Client: The target is a YdcF family protein from Bacillota: MTEILLIFIGYGTLVHLKMSRSLVHKVDESITCLLILGAQLKNDEPSSMLQARLEKAAHVLKQYPHLKVIVSGGKGDSKKRSEAMVMHDVLIDQFGIEPYRIILEEQAINTFENLKLSKPLLVGNKVLIITNDFHTVRTELLAKRLKIEARTLGVKTPYPKRLKWELREHAAIVKSLVFDKDKIEKNKKPMNV

The starting minibinder is: MDEEEKESLDEDAYEVIYYALMMISILLRILKNSKNPGINFIALKLLYHLSKEMFEFLKELAQ

Folding the sequences together gives this model.
Amino acid sequence: MTEILLIFIGYGTLVHLKMSRSLVHKVDESITCLLILGAQLKNDEPSSMLQARLEKAAHVLKQYPHLKVIVSGGKGDSKKRSEAMVMHDVLIDQFGIEPYRIILEEQAINTFENLKLSKPLLVGNKVLIITNDFHTVRTELLAKRLKIEARTLGVKTPYPKRLKWELREHAAIVKSLVFDKDKIEKNKKPMNV
Amino acid sequence: MDEEEKESLDEDAYEVIYYALMMISILLRILKNSKNPGINFIALKLLYHLSKEMFEFLKELAQ
Repeated sequence: MTEILLIFIGYGTLVHLKMSRSLVHKVDESITCLLILGAQLKNDEPSSMLQARLEKAAHVLKQYPHLKVIVSGGKGDSKKRSEAMVMHDVLIDQFGIEPYRIILEEQAINTFENLKLSKPLLVGNKVLIITNDFHTVRTELLAKRLKIEARTLGVKTPYPKRLKWELREHAAIVKSLVFDKDKIEKNKKPMNV
Repeated sequence: MDEEEKESLDEDAYEVIYYALMMISILLRILKNSKNPGINFIALKLLYHLSKEMFEFLKELAQ
């Protein structure tokens, strides 16, 4: 039915608009810490997407010297260092960020766990989450479900990769909305019970 | 971010705003013509969220 198709395209437009808006979010005085979401490592080094997140985060950390940062990500495919440890080392070695400002979360294996396991590590009550533009909408959805006061700062993903990842995120957002209750309960049971 | 990157981001942003405005118009037409309560409820909800997000985006761009 034509109306149903147009409504579907409308939701796609809304998601695209939110992703694009994340690129221009301002860092303001209400932000009390940063959170960098991990991403796939290549040979125990940051992927291009993770490197871009670290560069954007380092710029913010230098501009606001009182902010601390949580780096979140487990071992994934790495055999030696967690994504968090790789991020920690890059922030120090490449960008000169003071080690005492960096808090490690090394157990998360997905975006939900990045947020859940970082929540007790948050400094203050409002976090700026740094991830790629296409990932910001699902990140905010999950943060809201976890009752984390958050804003995202997106990192630009060049086309055509942006389109590929955006389409994959649309599917993941739909899945998260359809299975919202099951996903939350499933993750709670393995960690709580 | 240098001036070329900012200009590129601004141009992409205005394109996205344009498409959002087109969708708002389409949703208003659906609401005018549809008799289906389910479709109307969804269209109203989407209209609200698109309008709100577009307004916030325009505010941020104007800063």

Consultant: Every structure and outcome here is a prediction from modelled complexes of the two proteins, not a measurement.

Client: The binder's Glu53 lies against the target's Leu14 and Leu17 and forms salt bridges with Lys18 and Arg21. Is binding lower or higher after E53M?

Consultant: Much lower, by prediction. The variant has no reliable placement on the target. Methionine is uncharged, so losing the salt bridges is the likely cause.

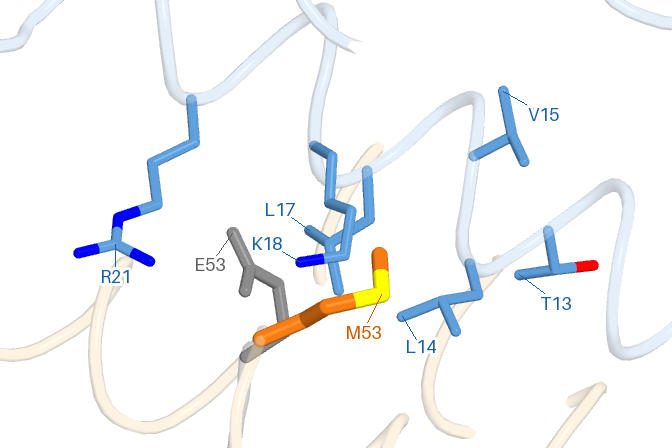
E53M overlaid on the starting pose, with the old side chain gray, the new one orange, and target residues including Lys18 and Arg21 blue. The close-ups each come from a single predicted structure, whose polar contacts are dashed; the description keeps to bonds found in a majority of the models.

Client: Leu46, in the binder's second helix, rests on the target's Ile7, Gly10, Tyr11 and Leu14. Would L46M bind better or worse?

Consultant: Far worse, the prediction says, and its contacts are uncertain. Branched leucine may fill the space over Gly10 better than flexible methionine.

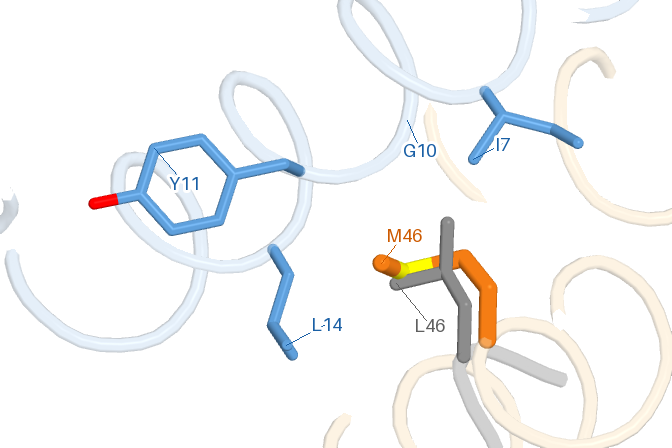
L46M beside the target's Ile7, Gly10, Tyr11 and Leu14.

Client: The binder's Ile39 touches the target's Glu3. Does I39K reduce the hold?

Consultant: Yes, the predicted hold is reduced. Lysine could in principle pair with Glu3, but no dependable arrangement emerges to show that or explain the loss.

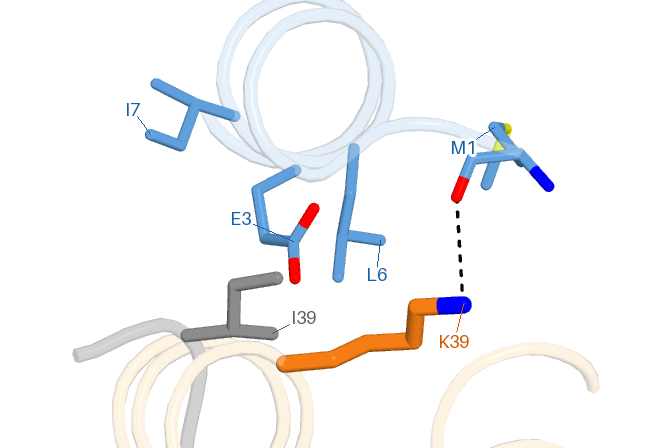
I39K near the target's Glu3, Leu6 and Ile7.

Client: The binder's Tyr19 grazes the target's Thr13, and Met23 covers Ile9, Gly10 and Thr13. Glu53 has its salt bridges, and Phe57 meets the target's Leu17, Ser20, Arg21 and Val24. Is a variant with Y19M, M23L, E53N and F57Y worth synthesizing for tighter binding?

Consultant: No, it is predicted to bind far worse, with no clear docking position. Removing Glu53's charge may contribute, but this step cannot separate the changes.

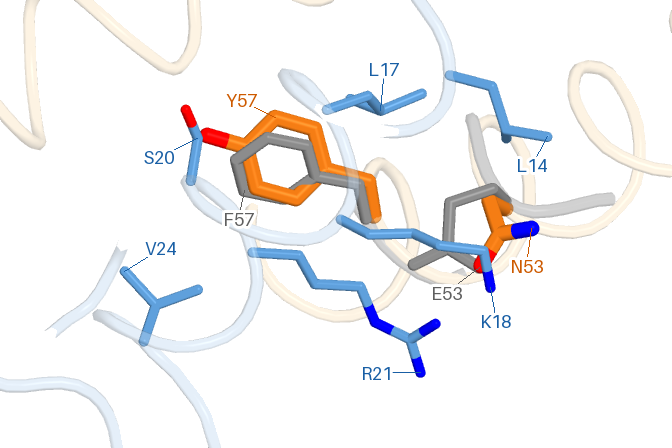
E53N and F57Y overlaid on the starting pose, near the target's Lys18, Arg21 and Val24.

Client: The binder's Ile42 contacts the target's Ile7 and Tyr11, Leu50 contacts Thr13 and Leu14, and Glu53 and Glu56 both reach Arg21. Do I42Y, L50F, E53S and E56K together strengthen the hold?

Consultant: No, modelled binding gets much weaker, and the interface is unresolved. Larger rings might crowd the target helix, and the lost negative charge probably suits Arg21 poorly, though no single change can be blamed.

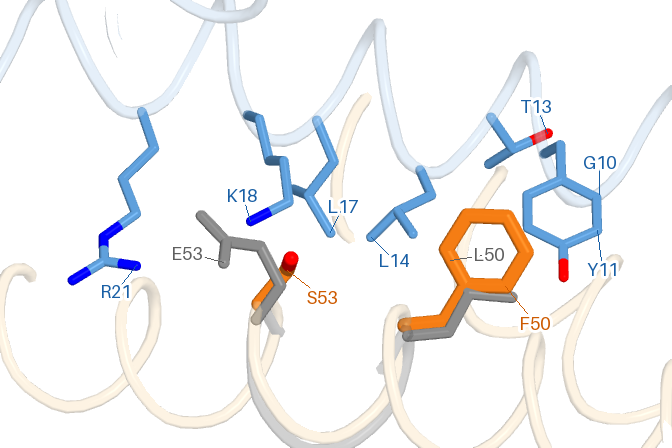
E53S and L50F overlaid on the starting pose, near the target's Thr13, Leu14, Lys18 and Arg21.

Client: In the binder's first helix, Leu9 touches the target's Leu23 and Lys156, Ile26 touches Leu6, and Leu27 brushes Ile7. Is binding lower or higher after L9I, I26V and L27M, plus L46F over the target's Gly10?

Consultant: Far lower in the prediction, with no trustworthy geometry. All these side chains stay nonpolar, so shape probably matters. Replacing Leu46 is a suspect, given L46M, but is not isolated here.

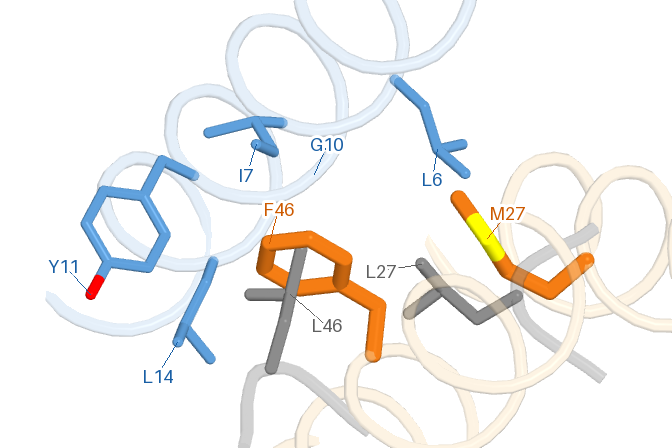
L46F and L27M beside the target's Leu6, Ile7, Gly10 and Tyr11.

Client: The binder's Ser8 hydrogen-bonds to the target's Lys156, which Leu9 also touches, while Tyr19 skims Thr13 and Glu56 leans on Arg21. Would it bind better or worse after S8A, L9V, Y19D and E56H?

Consultant: Much worse, as computed. Alanine cannot keep that side-chain hydrogen bond, but the placement is too uncertain to assign a cause. The starting design remains the parent sequence.

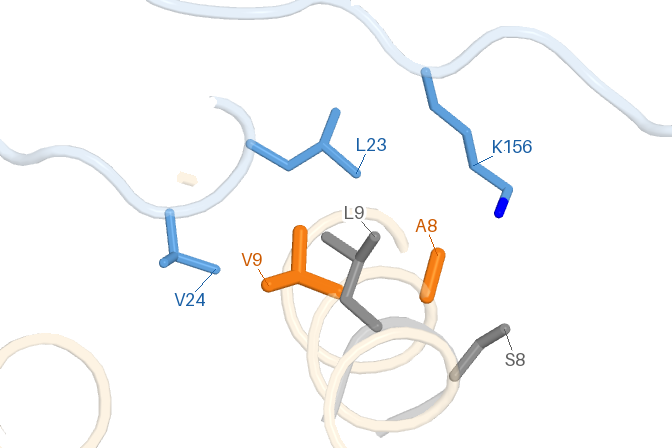
L9V and S8A near the target's Leu23, Val24 and Lys156.

Client: Glu7, in the binder's first helix, has no lasting contact with the target. Does E7K reduce the hold?

Consultant: No, the predicted hold becomes firmer, and E7K enters the parent sequence. Lys7 makes no steady contact either, although the binder's Ala20 now meets the target's Leu17, and Leu61 meets Val24. Lysine might stabilize this acidic stretch of the binder, an indirect effect the contacts cannot establish.

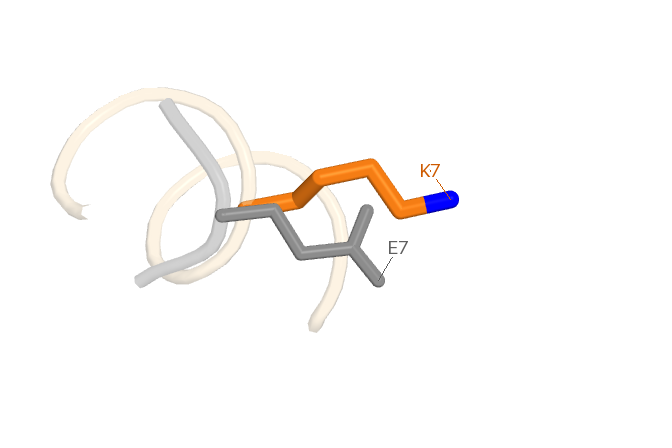
E7K, with no target residue close enough to draw.

Client: Val16, in the same helix, sits against the target's His16, Leu17 and Ser20. Is V16D worth synthesizing for tighter binding?

Consultant: Yes, likely so: the predicted gain is large. The binder's Asp16 hydrogen-bonds to the target's His16 and Ser20, probably satisfying polar groups that valine could only cover. V16D joins E7K in the parent sequence.

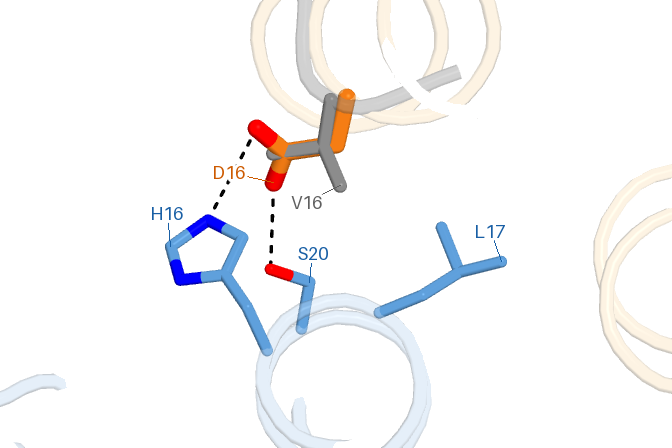
V16D beside the target's His16, Leu17 and Ser20.

Client: The binder's Leu50 rests on the target's Thr13 and Leu14. Does L50K strengthen the hold?

Consultant: No, computed binding gets far weaker, and no convincing complex forms. Burying a charge on this largely nonpolar surface is probably costly.

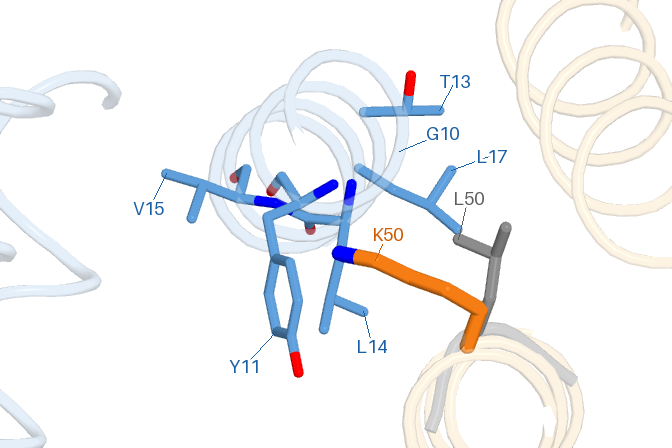
L50K overlaid on the parent's pose, near the target's Thr13 and Leu14.

Client: The binder's Asp12 forms a salt bridge with the target's Lys156. Is binding lower or higher after D12E?

Consultant: Neither; it is predicted to be essentially the same. Glu12 keeps the bridge, suggesting that the flexible lysine accommodates either length. The parent sequence retains Asp12.

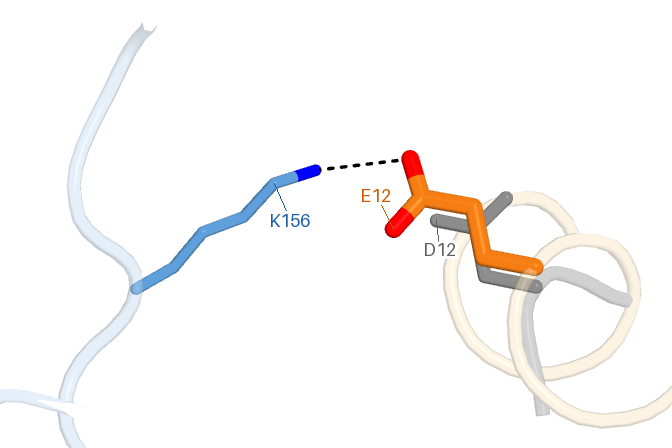
D12E beside the target's Lys156.

Client: The binder's Glu53 still lies along the target's Leu14 and Leu17 and pairs with Lys18 and Arg21. Would E53D bind better or worse?

Consultant: Worse, by prediction. Asp53 keeps Leu14 and the Lys18 bridge but loses Leu17 and Arg21. Elsewhere, the binder's Leu46 loses the target's Leu14, while Ile39 gains Ile7. Glutamate's reach seems to matter alongside its charge.

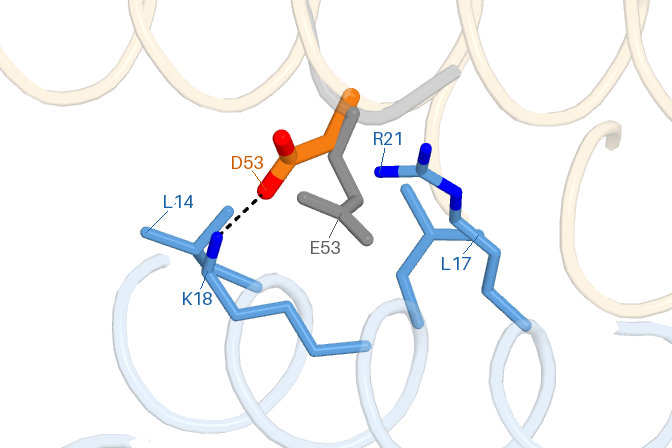
E53D among the target's Leu14, Leu17, Lys18 and Arg21.

Client: The binder's Phe57 spans the target's Leu17, Ser20, Arg21 and Val24. Does F57M loosen the hold?

Consultant: Yes, the modelled hold is greatly reduced. Met57 touches only Leu17 and Arg21. The binder's Glu60 also loses its bridge to Arg21, and Leu46 leaves the target's Leu14. The broad ring probably fills this site and supports neighbouring contacts.

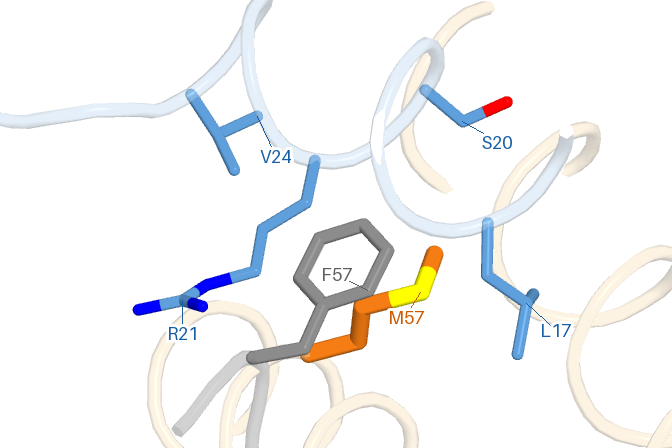
F57M beside the target's Leu17, Ser20, Arg21 and Val24.

Client: Ile30, late in the binder's first helix, touches the target's Glu3 and Leu6. Is I30R worth making for tighter binding?

Consultant: No, it is expected to bind worse. Arg30 keeps Leu6, which the binder's Met23 and Leu27 now also touch, but loses Glu3, and the binder's Leu46 again loses Leu14. The added charge apparently finds no partner.

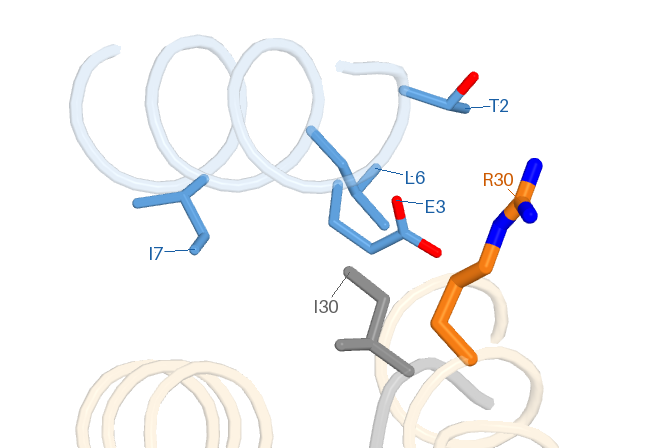
I30R near the target's Glu3 and Leu6.

Client: The binder's Glu60 forms salt bridges with the target's Arg21 and Arg151. Does E60K strengthen the hold?

Consultant: No, predicted binding gets much weaker. Lys60 only rests against the target's Val24. Both bridges vanish, and the arginines probably repel the new positive charge.

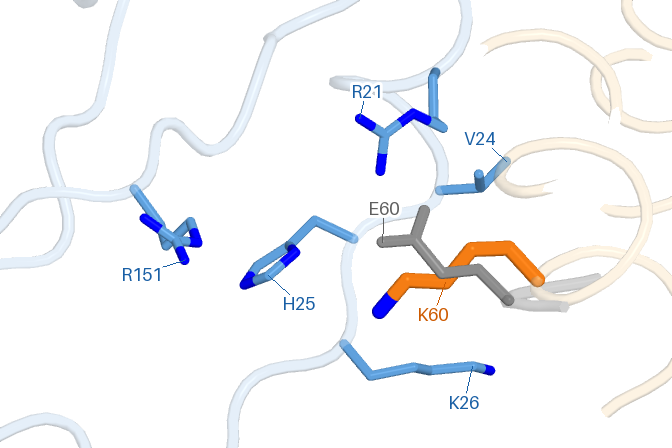
E60K near the target's Arg21, Val24 and Arg151.

Client: The binder's His49 touches the target's Leu14, while its Met22, Asn40 and Lys52 make no persistent target contact. Is binding lower or higher after M22K, N40K, H49E and K52E?

Consultant: Higher, as predicted, and all four changes enter the parent sequence. Glu49 still touches Leu14, and the others remain without steady contacts. The binder's Ser34 gains a hydrogen bond to the target's Glu3, while Ile30 loses its contact there. Redistributed surface charge may help, but this step isolates no single cause.

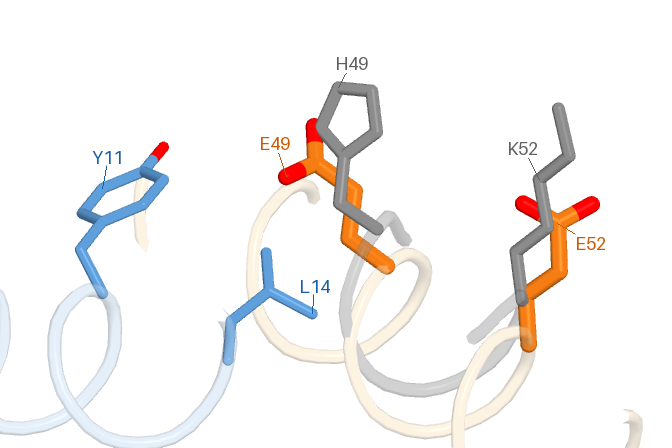
H49E and K52E with the target's Tyr11 and Leu14.

Client: Which design is best overall?

Consultant: The one carrying E7K, V16D, M22K, N40K, H49E and K52E. It is predicted to bind far better than the start, with a confidently modelled interface: MDEEEKKSLDEDAYEDIYYALKMISILLRILKNSKNPGIKFIALKLLYELSEEMFEFLKELAQ

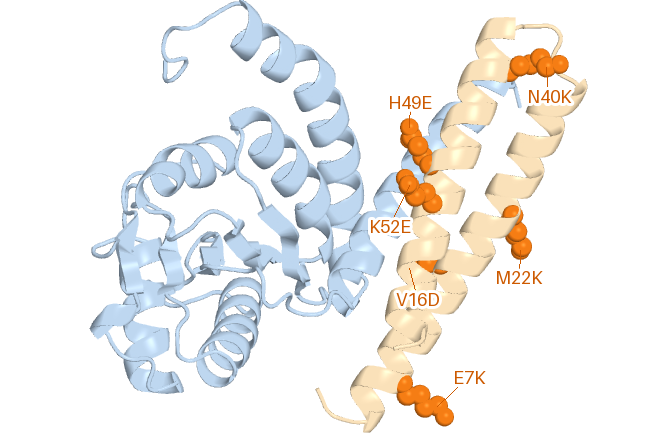
The final complex, with the target pale blue, the binder pale orange, and side chains that differ from the start as orange spheres.

Client: What does this target want from a binder?

Consultant: The predictions favor nonpolar side chains along the target helix from Leu6 to Val24, particularly the binder's Leu46, Leu50 and aromatic Phe57. Around them, they favor acidic binder residues: Asp16 for the target's His16 and Ser20, Glu53 long enough to reach both Lys18 and Arg21, Glu60 for Arg21, and either acid at position 12 for Lys156.

They disfavor methionine at binder positions 46 and 57, shortening or neutralizing Glu53, and positive charge at 30, 39, 50 or 60. The added lysines they accept all lie outside the steady contacts with the target.